# Fitting a minibinder to a MarR family regulator

The site on this DNA-binding MarR family transcriptional regulator from Actinomadura posed a problem of mixed chemistry. Acidic and basic side chains lay among aliphatic and aromatic ones, so a binder had to cover nonpolar surface while accommodating charges of both signs.

Target sequence: MDDRNQPIAYWLGVAHRAAIDFIRSEIGRQGITQPQYWILRHLHPGDLGDGAPRTVAGLTEAMRDYLLPGDDLASAAADLAARGLVDRDATGGLTITESGRELHGRVKKAAPAIRDHLHEGVADEDYAVVLRVLRQVMANAGRS

Starting 66-residue binder: MTPEERLVLRLEGAAAKRSGHPILVGDPPAEVLEFLRRRLREAAPRFGFTEADVERIAREILDRLR

Structure prediction before any mutation:
């Protein structure tokens, strides 16, 4: 099989899986899963959150476009709560704890190295061109 | 491609690599914007960028990454 002749859709699938597997493995070295890190990001006022409590249902809707089929935010949130990384109020609203902010900070501190490894050997100009090409392909396919 | 156009293309790629999309381990948009401002100010002596140019170019790049 000569992979050089495969169409762009094939390469998008293979590259996506390789990148996601790498990122999830590296986040795992910090002691949490990527869905758990996403929850912490959305609860952290210095990141993607505003400090207000968020429910699993609300987080699921906010993450709808990038949750993978095997991701289970209810289980991720339950594990975070059991570890004292988030608190859950009587209405199911989650807030990040000080321990959760500390773990979030460790992953955030590691993130540049994760990105640098993934992007090694890829010039900034090439990266920008690839993204422009992908956006054009998406536009041509009619996705919005 | 002019030297300015090449700088902008490089900064777009650099910003994209650190972008805060939740799927990746990226920075929040405000941090990416400040990164762009810093890099454009560093280049300003070479290209004659005013602060208005820095702000305009940084926001144009960030908008393209959305």
């Amino acid at each position: 099989m000569d992979d050089r002749n495969q169409p762009i859709a094939y390469w998008l699938g293979v590259a996506h899986r390789a990148a996601i597997d790498f990122i999830r493995s590296e986040i795992g070295r910090q002691g949490i899963t990527q869905p758990q890190y996403w929850i912490l990001r959305h609860l952290h006022p210095g990141d993607l959150g505003d400090g207000a409590p968020r429910t699993v249902a609300g987080l699921t809707e906010a993450m709808r476009d990038y949750l993978l089929p095997g991701d289970d935010l209810a289980s991720a949130a339950a594990d975070l709560a059991a570890r004292g990384l988030v608190d859950r109020d009587a209405t199911g609203g989650l807030t990040i704890t000080e321990s959760g902010r500390e773990l979030h900070g460790r992953v955030k501190k590691a993130a540049p190295a994760i990105r640098d490894h993934l992007h090694e050997g890829v010039a900034d100009e090439d990266y920008a061109v690839v993204l422009r090409v992908l956006r054009q392909v998406m536009a041509n396919a009619g996705r919005s | 491609m002019t030297p300015e156009e090449r700088l902008v293309l490089r900064l777009e790629g650099a910003a994209a690599k650190r972008s805060g999309h939740p799927i990746l381990v990226g920075d929040p948009p405000a941090e990416v914007l400040e990164f762009l401002r810093r890099r454009l100010r560093e280049a300003a002596p070479r290209f004659g960028f005013t602060e208005a140019d820095v702000e305009r170019i940084a926001r144009e790049i960030l908008d393209r990454l959305r």

Nothing was measured in a laboratory: the structures were predicted, and each effect was judged by a computed score. Every candidate was made by mutating the best binder so far, the incumbent, and was compared with it.

## Helix contacts and the adjoining loop

The candidate L9E/A44S scored below the starting design. In the binder's first helix, L9 had packed against target E125, A128 and V129. Glutamate kept only A128 and paired with target R132, while binder E12 and R6 lost their salt bridges. The new pair may merely have displaced an old one at the cost of nonpolar contact. Position 44 had no steady contact with the target.

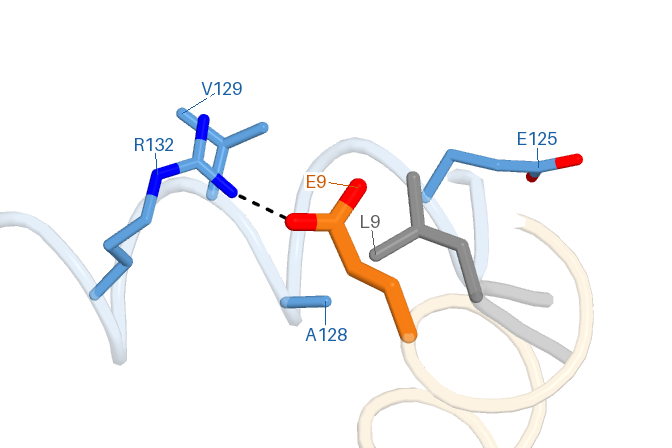
L9E near target E125, A128, V129 and R132, with the old side chain gray, the new one orange and the target's residues blue. The close-ups each come from a single predicted structure, whose polar contacts are dashed; a bond that most other predictions lack is treated as absent in the text.

I23V/R64W ranked higher and became the incumbent. In the binder's third helix, R64 had sat near the like charge of target R132. Tryptophan instead packed against target L131 and R132, and its backbone hydrogen-bonded to R135, plausibly turning repulsion into useful contact. In the loop, valine kept a backbone bond to target Q34 but gave up packing on Y66. Neither mutation was tested alone.

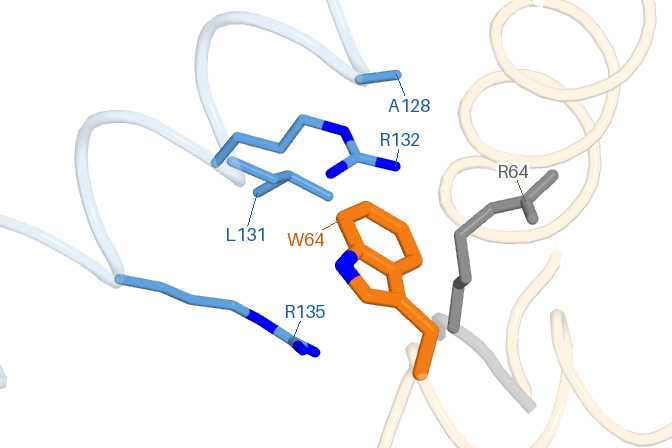
R64W beside target L131, R132 and R135.

E12D/R18I was inferior by the score. In the first helix, the shorter aspartate still paired with target R132, and isoleucine packed against target R115, which arginine had only grazed. These contacts did not explain the decline.

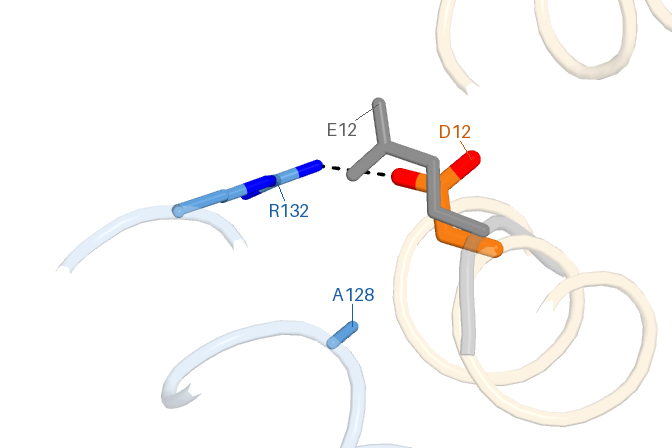
E12D with target A128 and R132.

R10E/E12D/A14S/R66K scored far below the incumbent. Binder R10 had formed a salt bridge with target E125, and glutamate put like charges together there, the most evident liability. D12 still paired with target R132, S14 hardly reached D124, and K66 retained a backbone bond to R135.

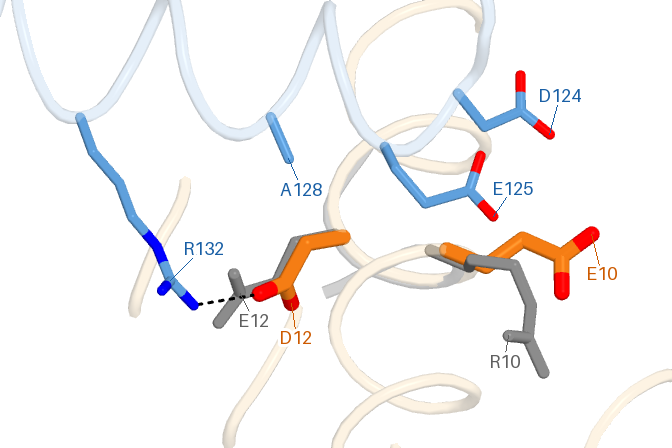
R10E and E12D facing target E125 and R132.

V25I/E31Y ranked lower. Isoleucine preserved the loop's packing on target I27, A111 and I114 and added Y37. In the second helix, however, tyrosine gave up the salt bridge from binder E31 to target K108 and made little contact in return, a loss that may have outweighed the extra packing.

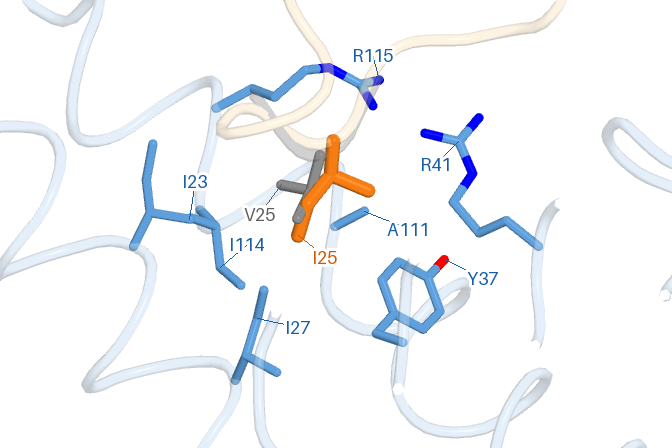
V25I among target I27, Y37, A111 and I114.

## The first helix and the binder's C-terminal end

By the score, R6K/R10Q/A16R/H21Y was far inferior. K6 scarcely touched target E125, and neutral Q10 could not form a salt bridge with it. R16 added target L131 to alanine's contact with Y127 but approached the positive R135, while binder W64 lost its packing, suggesting crowding as well as repulsion. Y21 in the loop found no steady partner.

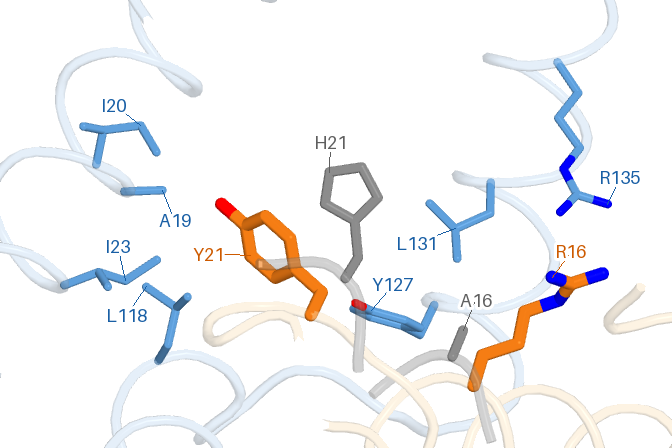
A16R and H21Y, with target residues including Y127, L131 and R135.

L9K/R10K also ranked far lower. Lysine at position 9 lost all of leucine's packing and brought a positive charge near target R132. K10 lay against target D124 and E125 without arginine's salt bridge, so conserving the charge had not conserved the interaction.

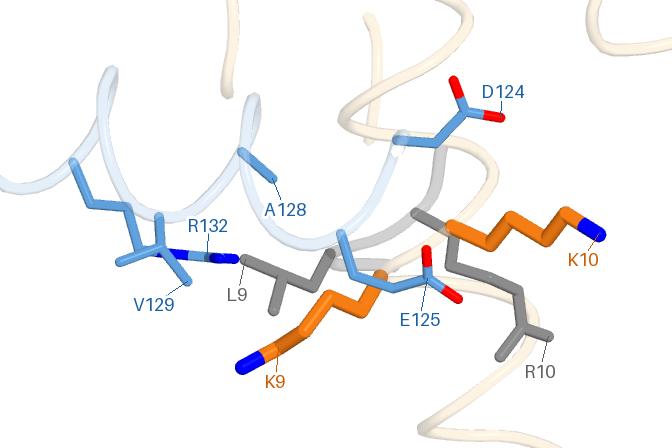
L9K and R10K near target D124, E125 and R132.

E12A/R66Y scored below the incumbent. Alanine removed the salt bridge to target R132 and only brushed A128, while the terminal tyrosine lost the backbone bond to target R135. Either loss could have mattered.

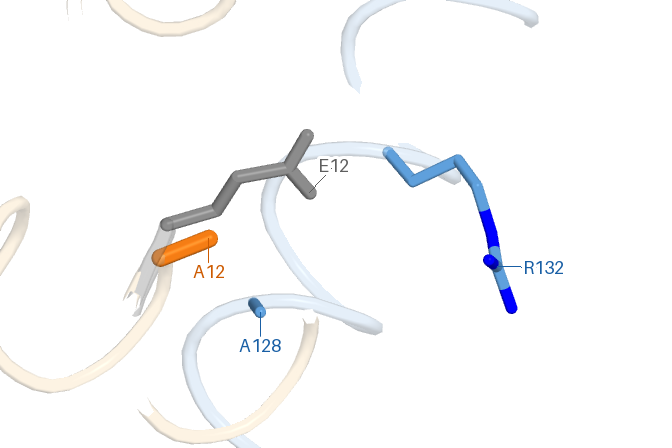
E12A opposite target A128 and R132.

P28T/W64R ranked lower. Threonine in the loop touched target D47 just as proline had. Restoring arginine at position 64 surrendered packing on target L131 and R132 and renewed the like-charge contact with R132, the likelier cause.

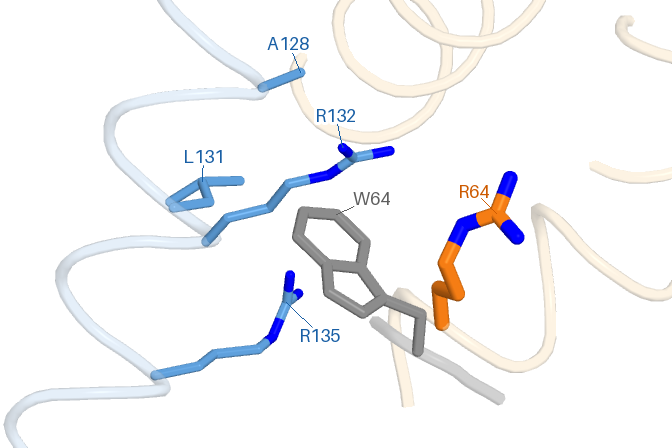
W64R near target L131, R132 and R135.

V32T/W64R was likewise inferior by the score. Position 32, in the second helix, made no lasting target contact with either residue, and R64 again faced target R132. Two declines sharing this reversion suggested that tryptophan suited this version of the interface.

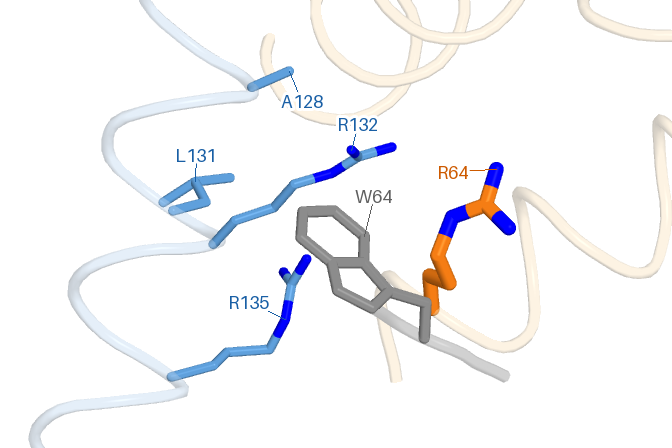
W64R with target A128, L131, R132 and R135.

## The loop and its flanking contacts

L9I/P22K/V25Q/W64R scored above the incumbent and replaced it. I9 packed only on target E125, R64 again sat near R132, and binder R10 lost its salt bridge, so the gain more plausibly arose in the loop. K22 kept proline's contacts with target W38 and Y66 and added a backbone bond to R41; unlike proline, lysine has a backbone NH and allows more conformations.

Q25 kept its backbone bond to target R115 but left the nonpolar patch for K108. Binder L24 now covered target A111 and I114, and binder V23 touched target I23. The loop had apparently reseated, although no single mutation could be credited.

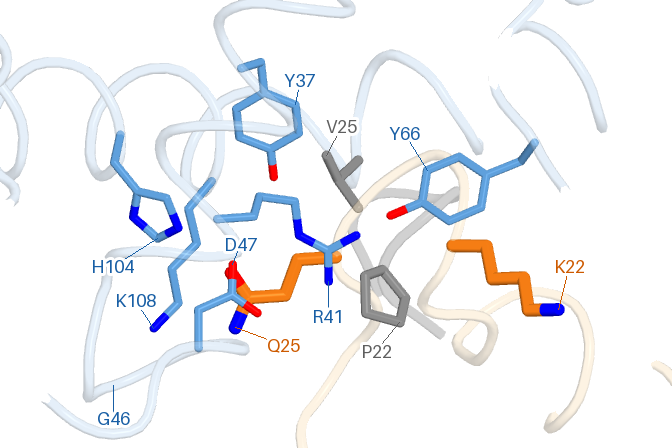
V25Q and P22K near target R41, Y66 and K108, with the old binder laid onto the new pose.

A14K/S19E ranked lower than this new incumbent. K14, in the first helix, gained a salt bridge to target D124, but binder K17 lost its packing there and its backbone bond to R115. Binder D27 also lost its pairing with R115. The two lysines may have competed for one acid. Position 19 remained without steady contact.

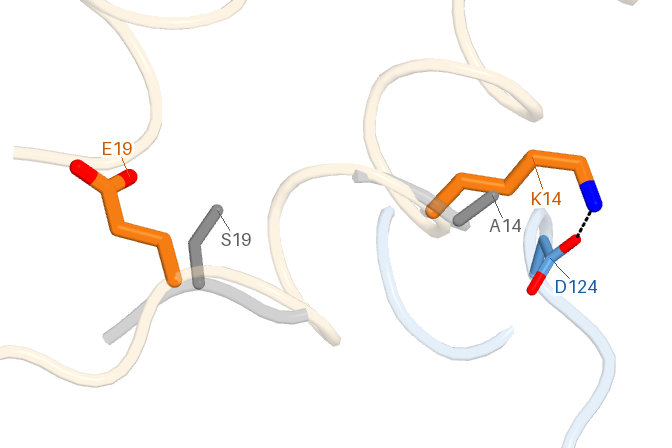
A14K and S19E with target D124.

G13N/L24R scored far below the incumbent, and the complex could not be placed with confidence. G13 had lightly touched target D124, Y127 and A128, perhaps leaving little room for a side chain. Arginine was also a poor chemical match for leucine's nonpolar site on target A111 and I114. Both explanations remained inferences.

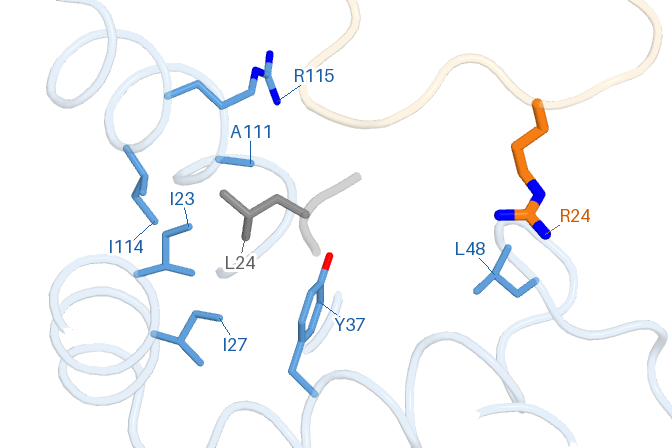
L24R near target A111, I114 and R115, with the variant laid onto the earlier design's pose.

G13A/K17T/R18Q/V23Y was far inferior by the score and also yielded no reliable arrangement. Binder K17 had packed on target H119, D124 and Y127, paired with D124 and bonded to the backbone of V122, a network probably beyond short, neutral threonine. Added bulk at binder positions 13 and 23 could also have interfered, whereas R18 had had little contact to lose.

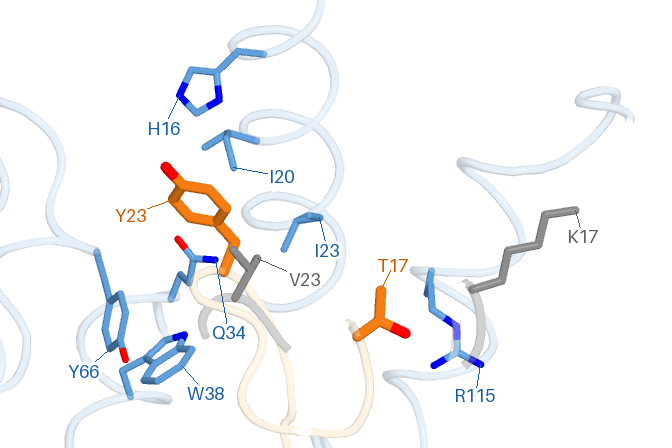
V23Y and K17T, with target residues including I23, W38 and R115.

L24R/R64K ranked far lower, and the binder shifted position. R24 lay near the like charge of target R135, away from leucine's patch, and binder residues 21 and 22 lost their backbone bonds to target R41, with 22 also releasing W38. K64 still faced target R132. This second large decline with L24R supported the view that leucine anchored the loop.

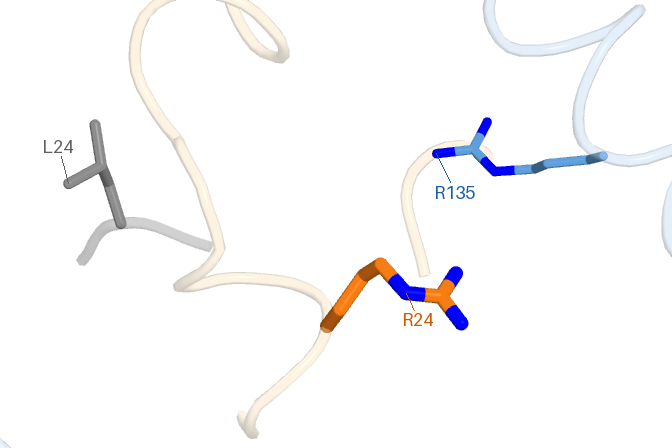
L24R near target R135, with the old binder laid onto the new pose.

## Helix packing and peripheral loop positions

K17R/R64F scored far below the incumbent. Phenylalanine replaced the like-charge contact with packing on target R132 and R135. R17, however, kept only target H119 and a backbone bond to R115, losing D124, Y127 and V122. The site appeared to suit lysine's compact ammonium group better than a broad guanidinium.

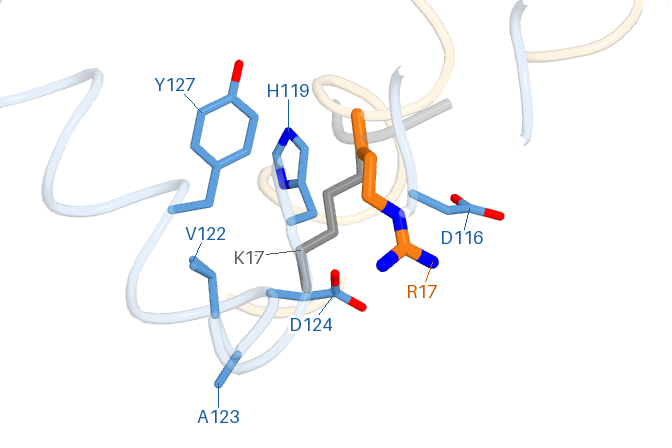
K17R among target H119, V122, D124 and Y127.

I9P/A14V was far inferior by the score. Proline exchanged packing on target E125 for glancing contacts and, lacking a backbone NH, may have distorted the first helix. V14 touched target D124 as alanine had, but binder K17 lost its packing there.

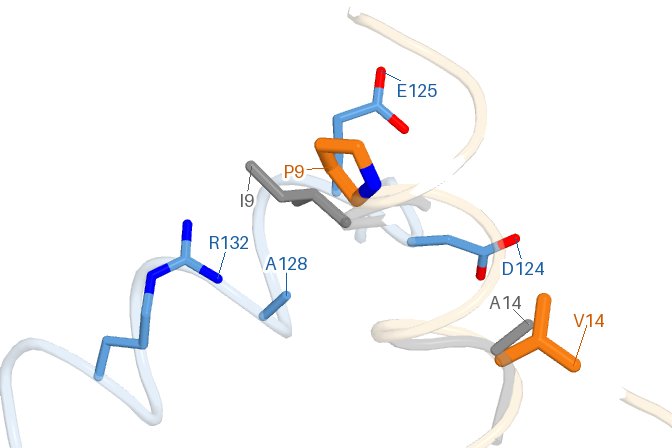
I9P and A14V near target D124, E125 and A128.

P28S/R66Q ranked higher and became the incumbent. Neither position contacted the target steadily, before or after. Elsewhere, binder L24 gained packing on target Y37 and binder Q25 a backbone bond to it, while binder A14 left target D124 and binder D27 lost its salt bridge to R115. Removing proline may have let the loop settle, but any such effect was indirect and unproven.

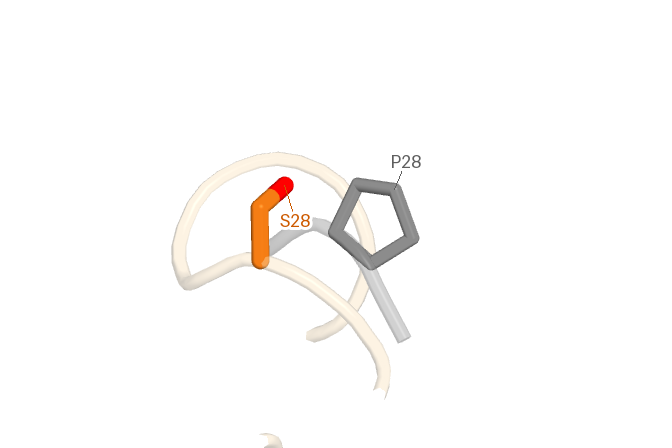
P28S, with no target residue close enough to be drawn.

## What the target wanted from a binder

This last incumbent was the best design overall. Carrying L9I, P22K, I23V, V25Q, P28S and R66Q, it scored far above the start and had a confidently predicted interface.

Final binder: MTPEERLVIRLEGAAAKRSGHKVLQGDSPAEVLEFLRRRLREAAPRFGFTEADVERIAREILDRLQ

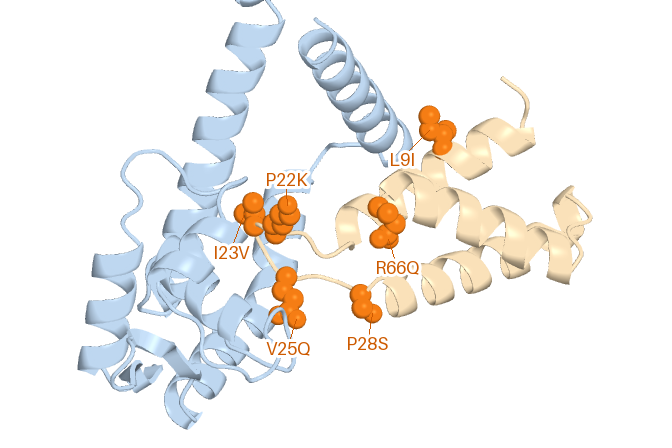
The final complex, with the target pale blue, the binder pale orange and side chains that differ from the start as orange spheres.

In the first helix, the predictions favored lysine at 17 for target H119, V122, D124 and Y127, glutamate at 12 for target R132, and arginines at 6 and 10 beside target E125. They favored leucine or isoleucine at 9 and small residues at 13, 14 and 16.

In the loop, they favored leucine at 24 against target Y37, A111 and I114, and valine at 23 against target I23. Lysine at 22 reached target D65 and Y66, glutamine at 25 lay on target D47 and K108, and the loop's backbone bonded to target Y37, W38, R41 and R115. An aromatic residue at 64 seemed helpful with the earlier loop, but the best design did without one.

The predictions argued against charge or proline at 9, acid at 10, shortening E12, replacing K17 even with arginine, and arginine at 24. Because mutations always came in groups, these preferences were inferences, firmest where several candidates agreed.